# A nanobody against an RlpA-like barrel protein

Our starting design was a 115-residue nanobody, modelled lying across the surface loops of an RlpA-like double-psi beta-barrel domain-containing protein from Sphaerobolus stellatus. Every structure and binding outcome here came from prediction, and none was measured.

Target sequence: MFIPTSVKKFSCVLLSVVYILLESVHSSPVASGEDRTLRRTNSVQKRERATWFVTGIGACGNFNVNSDFIIALSIPQYANGANCGKGVTITYNGVTAHATVADECPGCPEGAIDLTEGLFTFLAGSLSVGVIDVEWSFDE

Starting nanobody: QVQLVESGGGLVQAGGSLRLSCAASGFTSPIKQMAWYRQAPGKEREWVAAILFRNGTIKYADSVKGRFTISRDNAKNTVYLQMNSLKPEDTAVYYCYVVSDGRYWGQGTQVTVSA

Predicted starting complex, target first:
Amino acid sequence: MFIPTSVKKFSCVLLSVVYILLESVHSSPVASGEDRTLRRTNSVQKRERATWFVTGIGACGNFNVNSDFIIALSIPQYANGANCGKGVTITYNGVTAHATVADECPGCPEGAIDLTEGLFTFLAGSLSVGVIDVEWSFDE
Amino acid sequence: QVQLVESGGGLVQAGGSLRLSCAASGFTSPIKQMAWYRQAPGKEREWVAAILFRNGTIKYADSVKGRFTISRDNAKNTVYLQMNSLKPEDTAVYYCYVVSDGRYWGQGTQVTVSA
């Protein structure tokens, strides 16, 4: 669950009113074929912003605590709940974590994710970091 | 412009009651959730109660079940938290929270429960 207001975004709001994401994406230039086969090479190759939020009841309808490893997805990737409960793999600076989709982040641009406090701390070492650039993908 | 205006906080003796209100205005997208969170000194902000608008589901944190009631006035986009049988451990800043086209927080209202 991404909290777009001052508490969670207290760290992220200092960074985030302007979404200037430097996308470092490795994508095939031959994606010009634009069929779905071009997307199967890798699940996620570009770096995406990951922020953190205070959990509670997420859009998927379940209660989560801040130590759970769950994420909130942007509106398009939340897909009206279609991705609720799916696993994801997140990598930051060689540290890998597995998490579950549990919420929608209405303020996230497509590709960005919002992490529980415990998950963010596991990856980044401290909530005070505020925002990190991660690679992430759905499991399978 | 989106605004969340909280009211109803204050000082009360243990065993007493308070009713918090949060008036939400300026939303141009449908509200998806309204909730209350609280933060006690030295503790993390924690969820208290929520109404999920998609199906009207109401949920409470275990620590407040049976004592607190969340409700809303659909005509006014206002959410209430009736807090009964208050305990000193309920002392916190209470924040209104709304999900719509983003996540929005109120400025908080102080609730202090004296022994």

We numbered each chain sequentially, without an antibody numbering scheme. On one side of the interface, the binder's framework Tyr37 and Arg45 rested on target Val54, and its Trp47 covered target Gly56, Ile57 and Phe63. From CDR2, Leu52 and Lys59 also leaned on Ile57, whose backbone formed a hydrogen bond with CDR1 Gln33.

The other side was more charged. CDR1 Lys32 paired with target Glu104, and CDR3 Arg103 with target Asp103 and Asp114, while the binder's Val99 sat on target Pro106. Framework Glu44 lay near a like charge, target Glu117.

## CDR3 and its CDR2 neighbor

We began with Y97H/D101I in CDR3. Tyr97 had no lasting contact with the target, and Asp101 only grazed target Pro106 and Gly107. Following these mutations, the complex showed impaired predicted binding. The mutant could not be placed confidently on the target, and we could not tell which change was responsible.

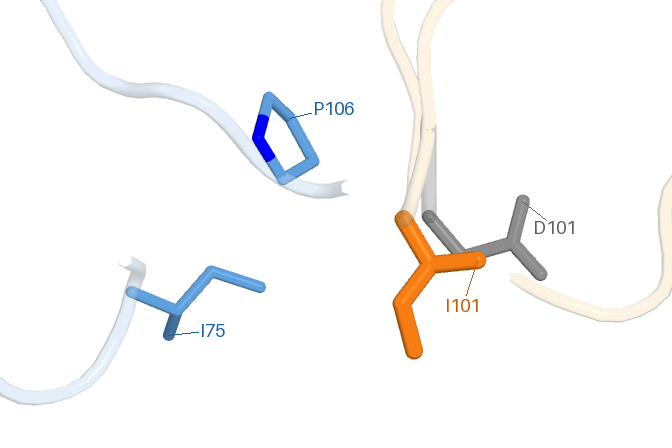
D101I overlaid on the earlier pose near target Ile75 and Pro106, with the old side chain gray, the new one orange and target residues blue. Here and below, any dashes link polar atoms that lie close in one sampled model; a bond that most other predictions lack is treated as absent in the text.

L52Y/R103P changed two contact residues. Leu52 lay against target Ile57, while Arg103, besides its salt bridges, hydrogen-bonded to the backbone of target Glu104 and touched Cys105. With this pair, the binder was predicted to hold the target less firmly, and its position became uncertain. Proline lacks arginine's charge and constrains the backbone, but the tyrosine could also have contributed.

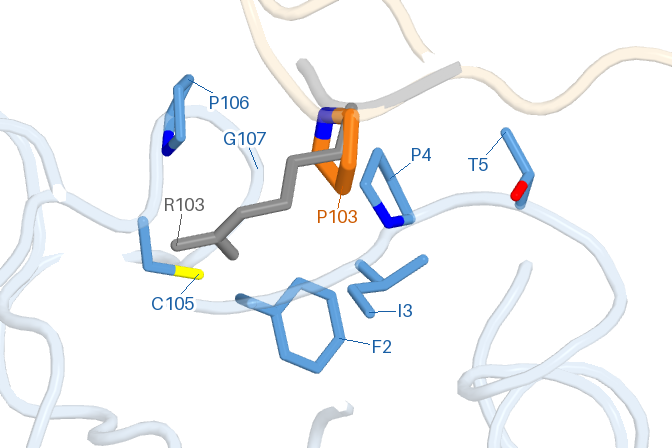
R103P overlaid on the earlier pose, with target Phe2 to Thr5 and Cys105 to Gly107.

L52W alone put a double ring in place of the leucine on target Ile57. This mutation within the binding region was predicted to disfavor binding. No reliable pose emerged, perhaps because tryptophan was too bulky to lie against that loop.

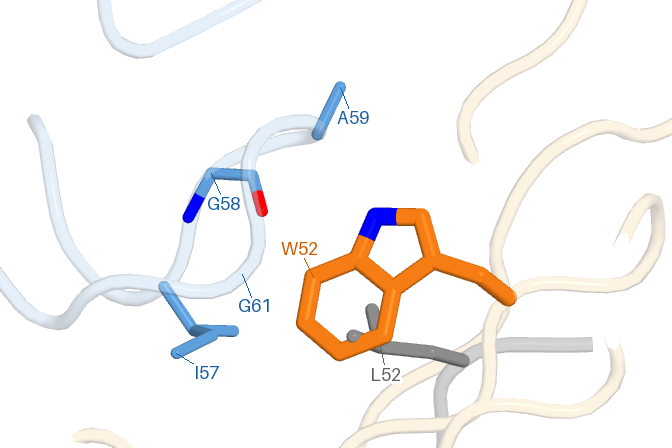
L52W beside target Ile57, Gly58, Ala59 and Gly61.

Y104L replaced a CDR3 tyrosine that made no consistent contact with the target. Following Y104L, the complex showed weaker computed binding and no dependable arrangement. Interface contacts did not explain that result.

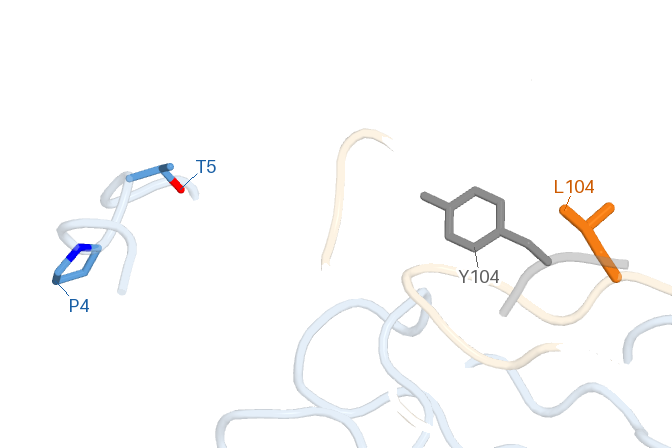
Y104L with target Pro4 and Thr5.

Y104R gave the same noncontacting position a positive charge. With it, the binder was expected to grip the target less firmly, again without a clear pose. Since both a hydrophobic and a charged replacement fared worse, the tyrosine may have helped support CDR3 itself.

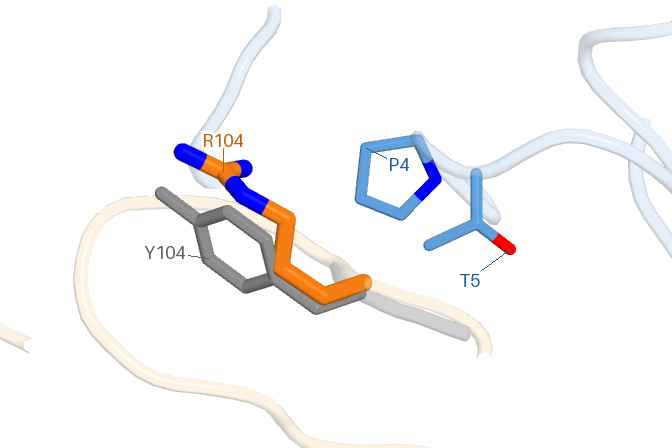
Y104R overlaid on the earlier pose near target Pro4 and Thr5.

G102I/R103Y altered the glycine that brushed target Pro106 and Gly107, along with the arginine bridging target Asp103 and Asp114. The pair disfavored binding in the prediction, leaving the placement unresolved. Either losing the charge or stiffening the loop at the glycine could have accounted for this.

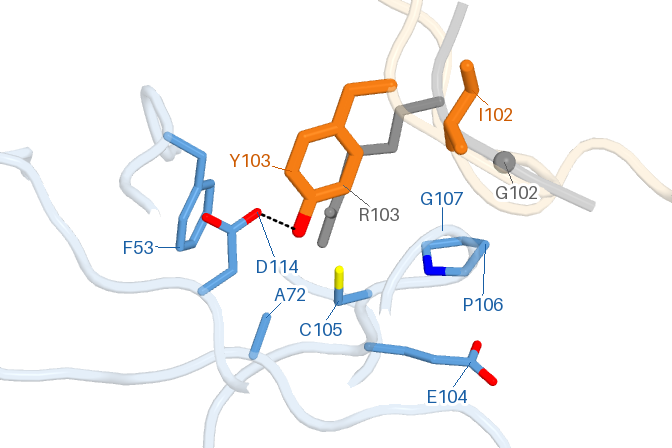
G102I/R103Y with target Phe53, Ala72, Glu104 to Gly107 and Asp114.

## The face over the target's Ile57 loop

Still working from the starting design, we came to L52F, which exchanged the leucine on target Ile57 for a single aromatic ring. Following L52F, the complex showed improved predicted binding, and this mutant became the working design. The pose shifted, and Phe52 covered target Gly58 as well as Ile57, although the binder's Gln33 lost its hydrogen bond. Glycine leaves its backbone exposed, so a flat ring probably found a broader surface to rest on than leucine had.

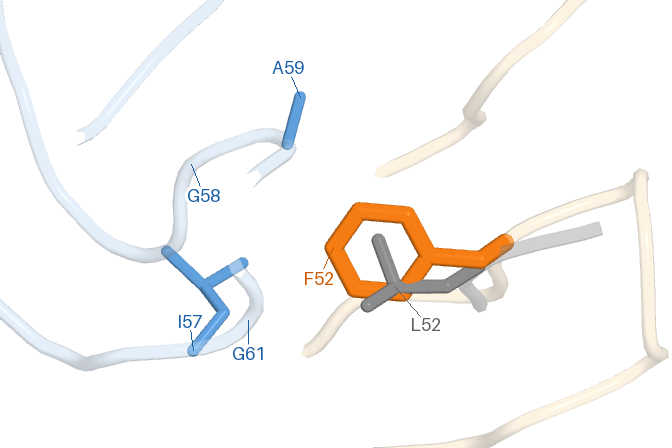
L52F beside target Ile57, Gly58, Ala59 and Gly61.

Q33N shortened the CDR1 glutamine, which by now only skimmed target Ile57. With Q33N, the binder was predicted to hold the target far less firmly, and it had no convincing pose. So light a contact hardly explained so large a drop, though reach may have mattered at this position.

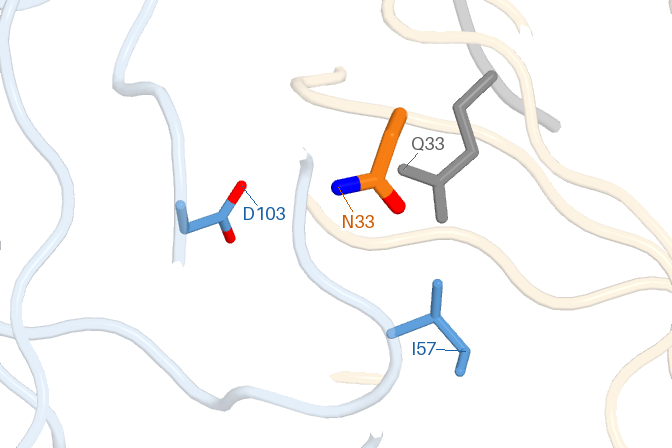
Q33N with target Ile57 and Asp103.

F52Y/D101E added a hydroxyl to the ring on target Ile57 and Gly58, and lengthened the aspartate at the fringe of target Pro106 and Gly107. Together these mutations strongly disfavored modelled binding. The mutant had no trustworthy placement, and on its own it could not separate the two effects.

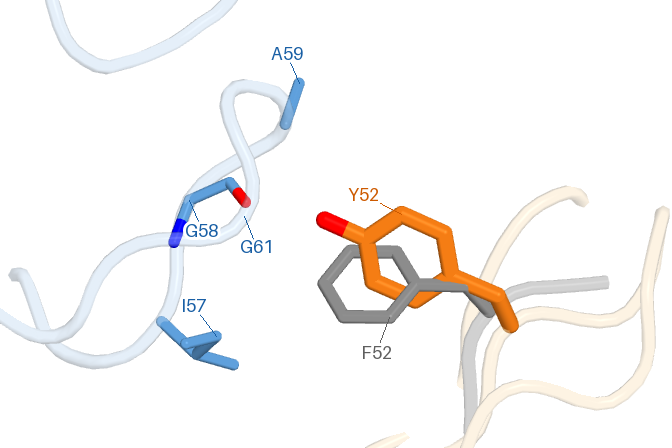
F52Y overlaid on the earlier pose beside target Ile57, Gly58, Ala59 and Gly61.

F52Y/R103L combined that same ring change with a leucine in CDR3. In the working design, Arg103 lay against target Phe53 and retained both salt bridges and its backbone hydrogen bond. Following these mutations, the complex showed greatly impaired predicted binding, with no settled pose. Leucine could make none of those polar contacts, but the tyrosine again clouded the interpretation.

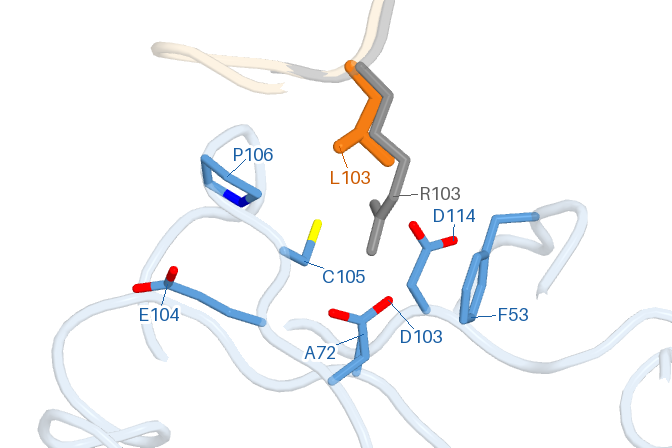
R103L overlaid on the earlier pose, with target Phe53, Asp103, Glu104 and Asp114 among the residues drawn.

F52Y by itself changed only the ring lying on target Ile57 and Gly58. With that one hydroxyl, the binder was computed to hold the target much less firmly and could not be positioned reliably. The hydroxyl may have crowded the loop or been buried without a partner. Since it sufficed for a large loss, the two preceding mutants told us little about D101E or R103L.

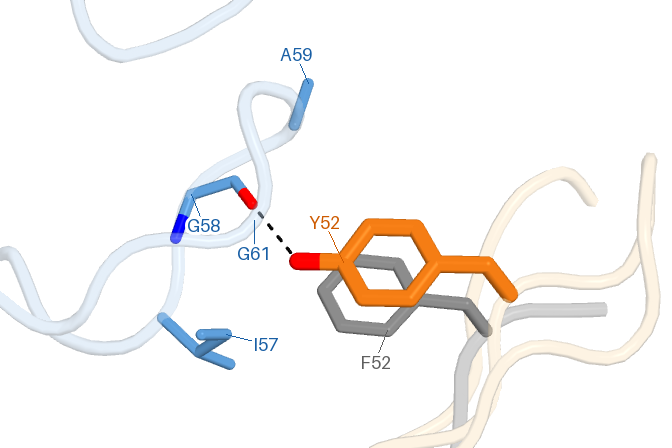
F52Y beside target Ile57, Gly58, Ala59 and Gly61.

Q33N/S100F shortened the glutamine near target Ile57 and enlarged a CDR3 serine that just reached target Pro106. This combination was predicted to disfavor binding heavily, and it yielded no clear pose. Q33N had done as much alone, so the effect of the phenylalanine remained unknown.

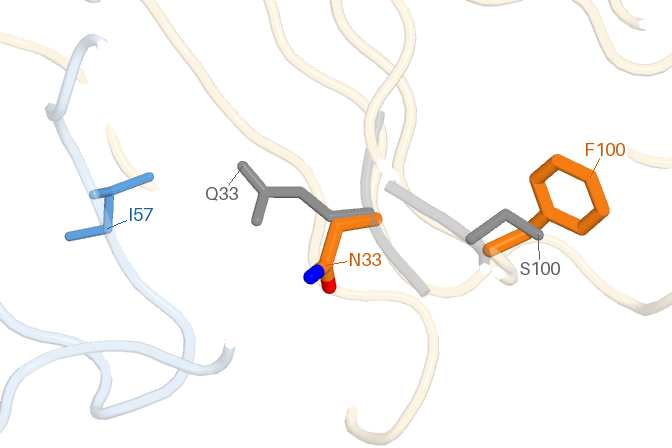
Q33N/S100F overlaid on the earlier pose, with target Ile57.

F52I swapped the ring on target Ile57 and Gly58 for a branched aliphatic side chain. Following F52I, the complex showed sharply impaired computed binding and an uncertain arrangement. Hydrophobicity alone was apparently not enough. Isoleucine branches closer to the backbone than leucine or phenylalanine, which may have kept it from lying along the loop.

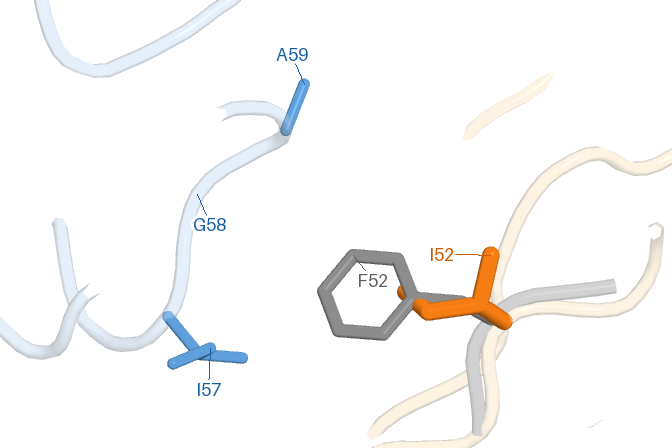
F52I overlaid on the earlier pose beside target Ile57, Gly58 and Ala59.

## Around the target's Pro106

D101Y placed an aromatic residue where the CDR3 aspartate had lightly touched target Pro106 and Gly107. With D101Y, the binder was predicted to hold the target less firmly. Yet Tyr101 rested on Gly107, and their backbones formed a hydrogen bond. Elsewhere, the binder's Trp47 left target Gly56, and its Glu44 moved away from target Glu117. These mixed changes gave no clear explanation, but they showed that new local contacts need not improve a design.

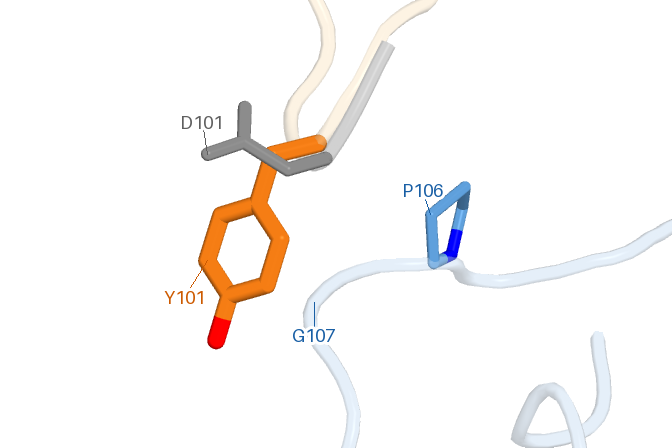
D101Y with target Pro106 and Gly107.

V99F enlarged the CDR3 valine that sat directly on target Pro106. This mutation strongly disfavored predicted binding, and no credible pose remained. The valine probably filled the available space already, leaving no room for a ring.

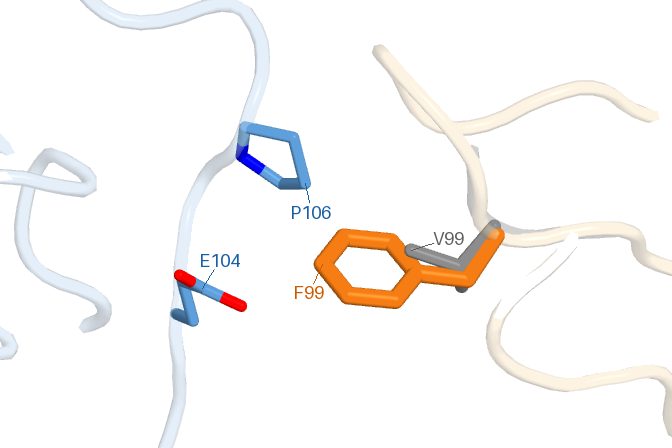
V99F overlaid on the earlier pose near target Glu104 and Pro106.

K32Y removed the CDR1 lysine that formed a salt bridge with target Glu104. Following K32Y, the complex showed improved modelled binding, and we carried it forward with L52F in the working design. Tyr32 lay against target Pro106, the binder's Arg54 took over the bridge to Glu104, and Phe52 extended onto target Ala59. Aromatic rings pack well against proline, so the binder probably gained a nonpolar contact while still satisfying the acid. The binder's Trp47 and Glu44 drew away from the same partners as with D101Y, so those shifts did not distinguish the two outcomes.

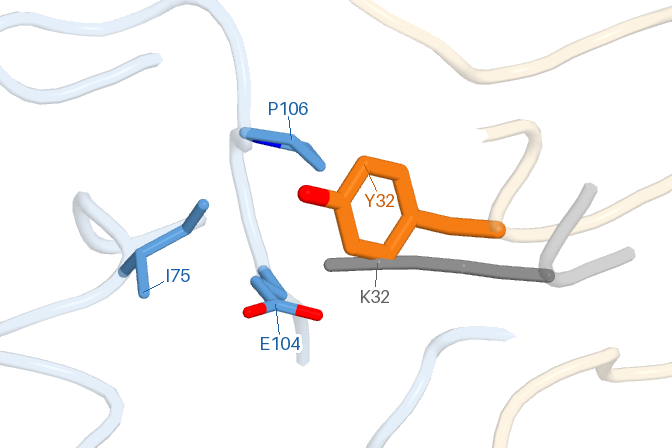
K32Y with target Ile75, Glu104 and Pro106.

## The acidic patch and the adjoining loop

F52W/R103T enlarged the ring that now spanned target Ile57 to Ala59, and replaced the arginine linking target Phe53, Asp103, Glu104 and Asp114. With both mutations, the binder was expected to hold the target far less firmly, and its placement was doubtful. Tryptophan had already fared poorly at position 52, so we could not assign the loss to threonine, despite its lack of charge and reach.

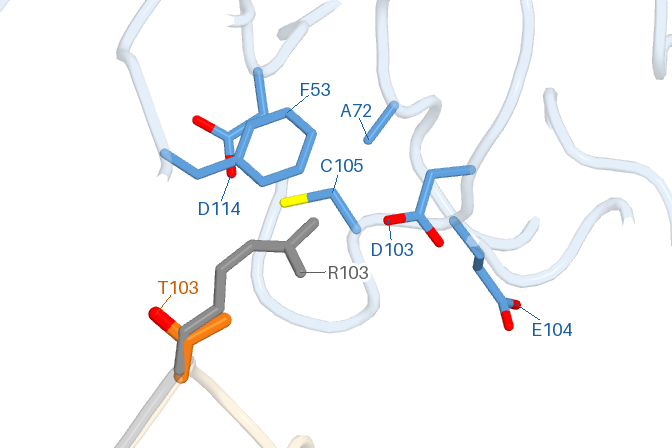
R103T overlaid on the earlier pose, with target Phe53, Asp103, Glu104 and Asp114 among the residues drawn.

Q33R/F53M changed the CDR1 glutamine that grazed target Ile57 and a CDR2 phenylalanine with no persistent target contact. This pair strongly favored predicted binding and became part of the working design. Arg33 formed a salt bridge with target Asp103, while Met53 still made no regular contact. The binder's Arg103 gave up its own bridge to Asp103, Trp47 returned to target Gly56, and Lys59 lost a hydrogen bond to the backbone of target Gly61.

Giving each target aspartate its own arginine was a plausible source of the gain, and the need for reach fitted the result with the shorter asparagine. However, neither mutation was tested alone, so an indirect contribution from Met53 remained possible.

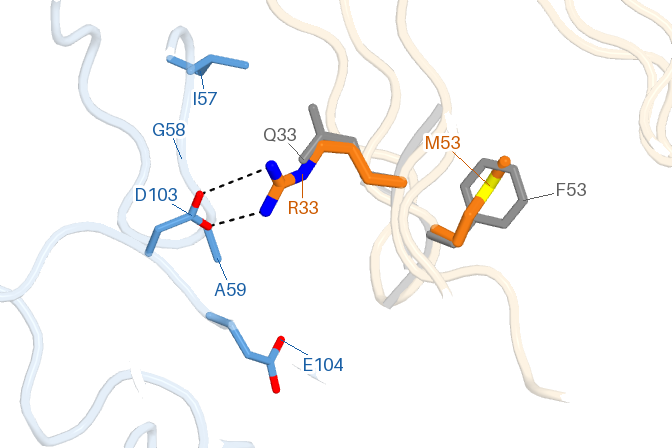
Q33R/F53M with target Ile57, Gly58, Ala59, Asp103 and Glu104.

## The assembled interface

The best design overall carried K32Y/Q33R/L52F/F53M. Its predicted binding was far better than that of the starting design, and its interface was modelled with confidence.

Final nanobody: QVQLVESGGGLVQAGGSLRLSCAASGFTSPIYRMAWYRQAPGKEREWVAAIFMRNGTIKYADSVKGRFTISRDNAKNTVYLQMNSLKPEDTAVYYCYVVSDGRYWGQGTQVTVSA

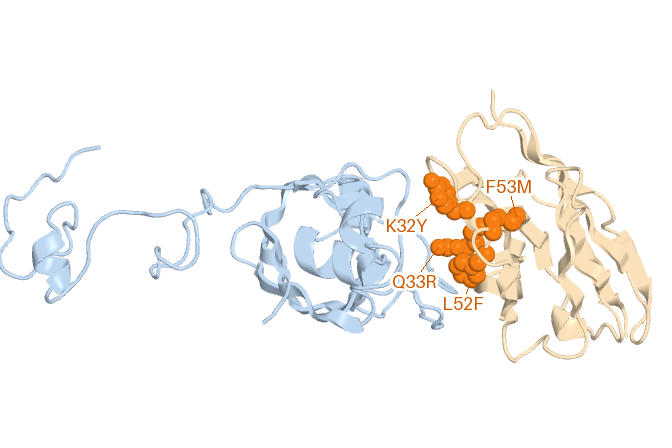
The whole final complex, with the target pale blue, the binder pale orange and side chains that differ from the start as orange spheres.

## What this target asked of a binder

The predictions favored nonpolar cover for the target's Ile57 loop. At binder position 52, phenylalanine did best, spanning Ile57, Gly58 and Ala59. Around it, the binder's Trp47 and Lys59 also lay on Ile57, and its Tyr37 and Trp105 on target Val54, although those four were never varied. At target Pro106, the favored arrangement was a compact valine at binder position 99 and a tyrosine at 32, which also reached target Ile75 in the final model.

For the acidic patch, the predictions favored long, positively charged side chains: binder Arg33 for target Asp103, Arg54 for Glu104, and Arg103 for Asp114. Every mutant lacking Arg103 fared worse, though each also carried another mutation.

The predictions argued against tyrosine, tryptophan or isoleucine at binder position 52, asparagine at 33, phenylalanine at 99 and tyrosine at 101. They also favored keeping the binder's Tyr104, even though it made no lasting contact with the target.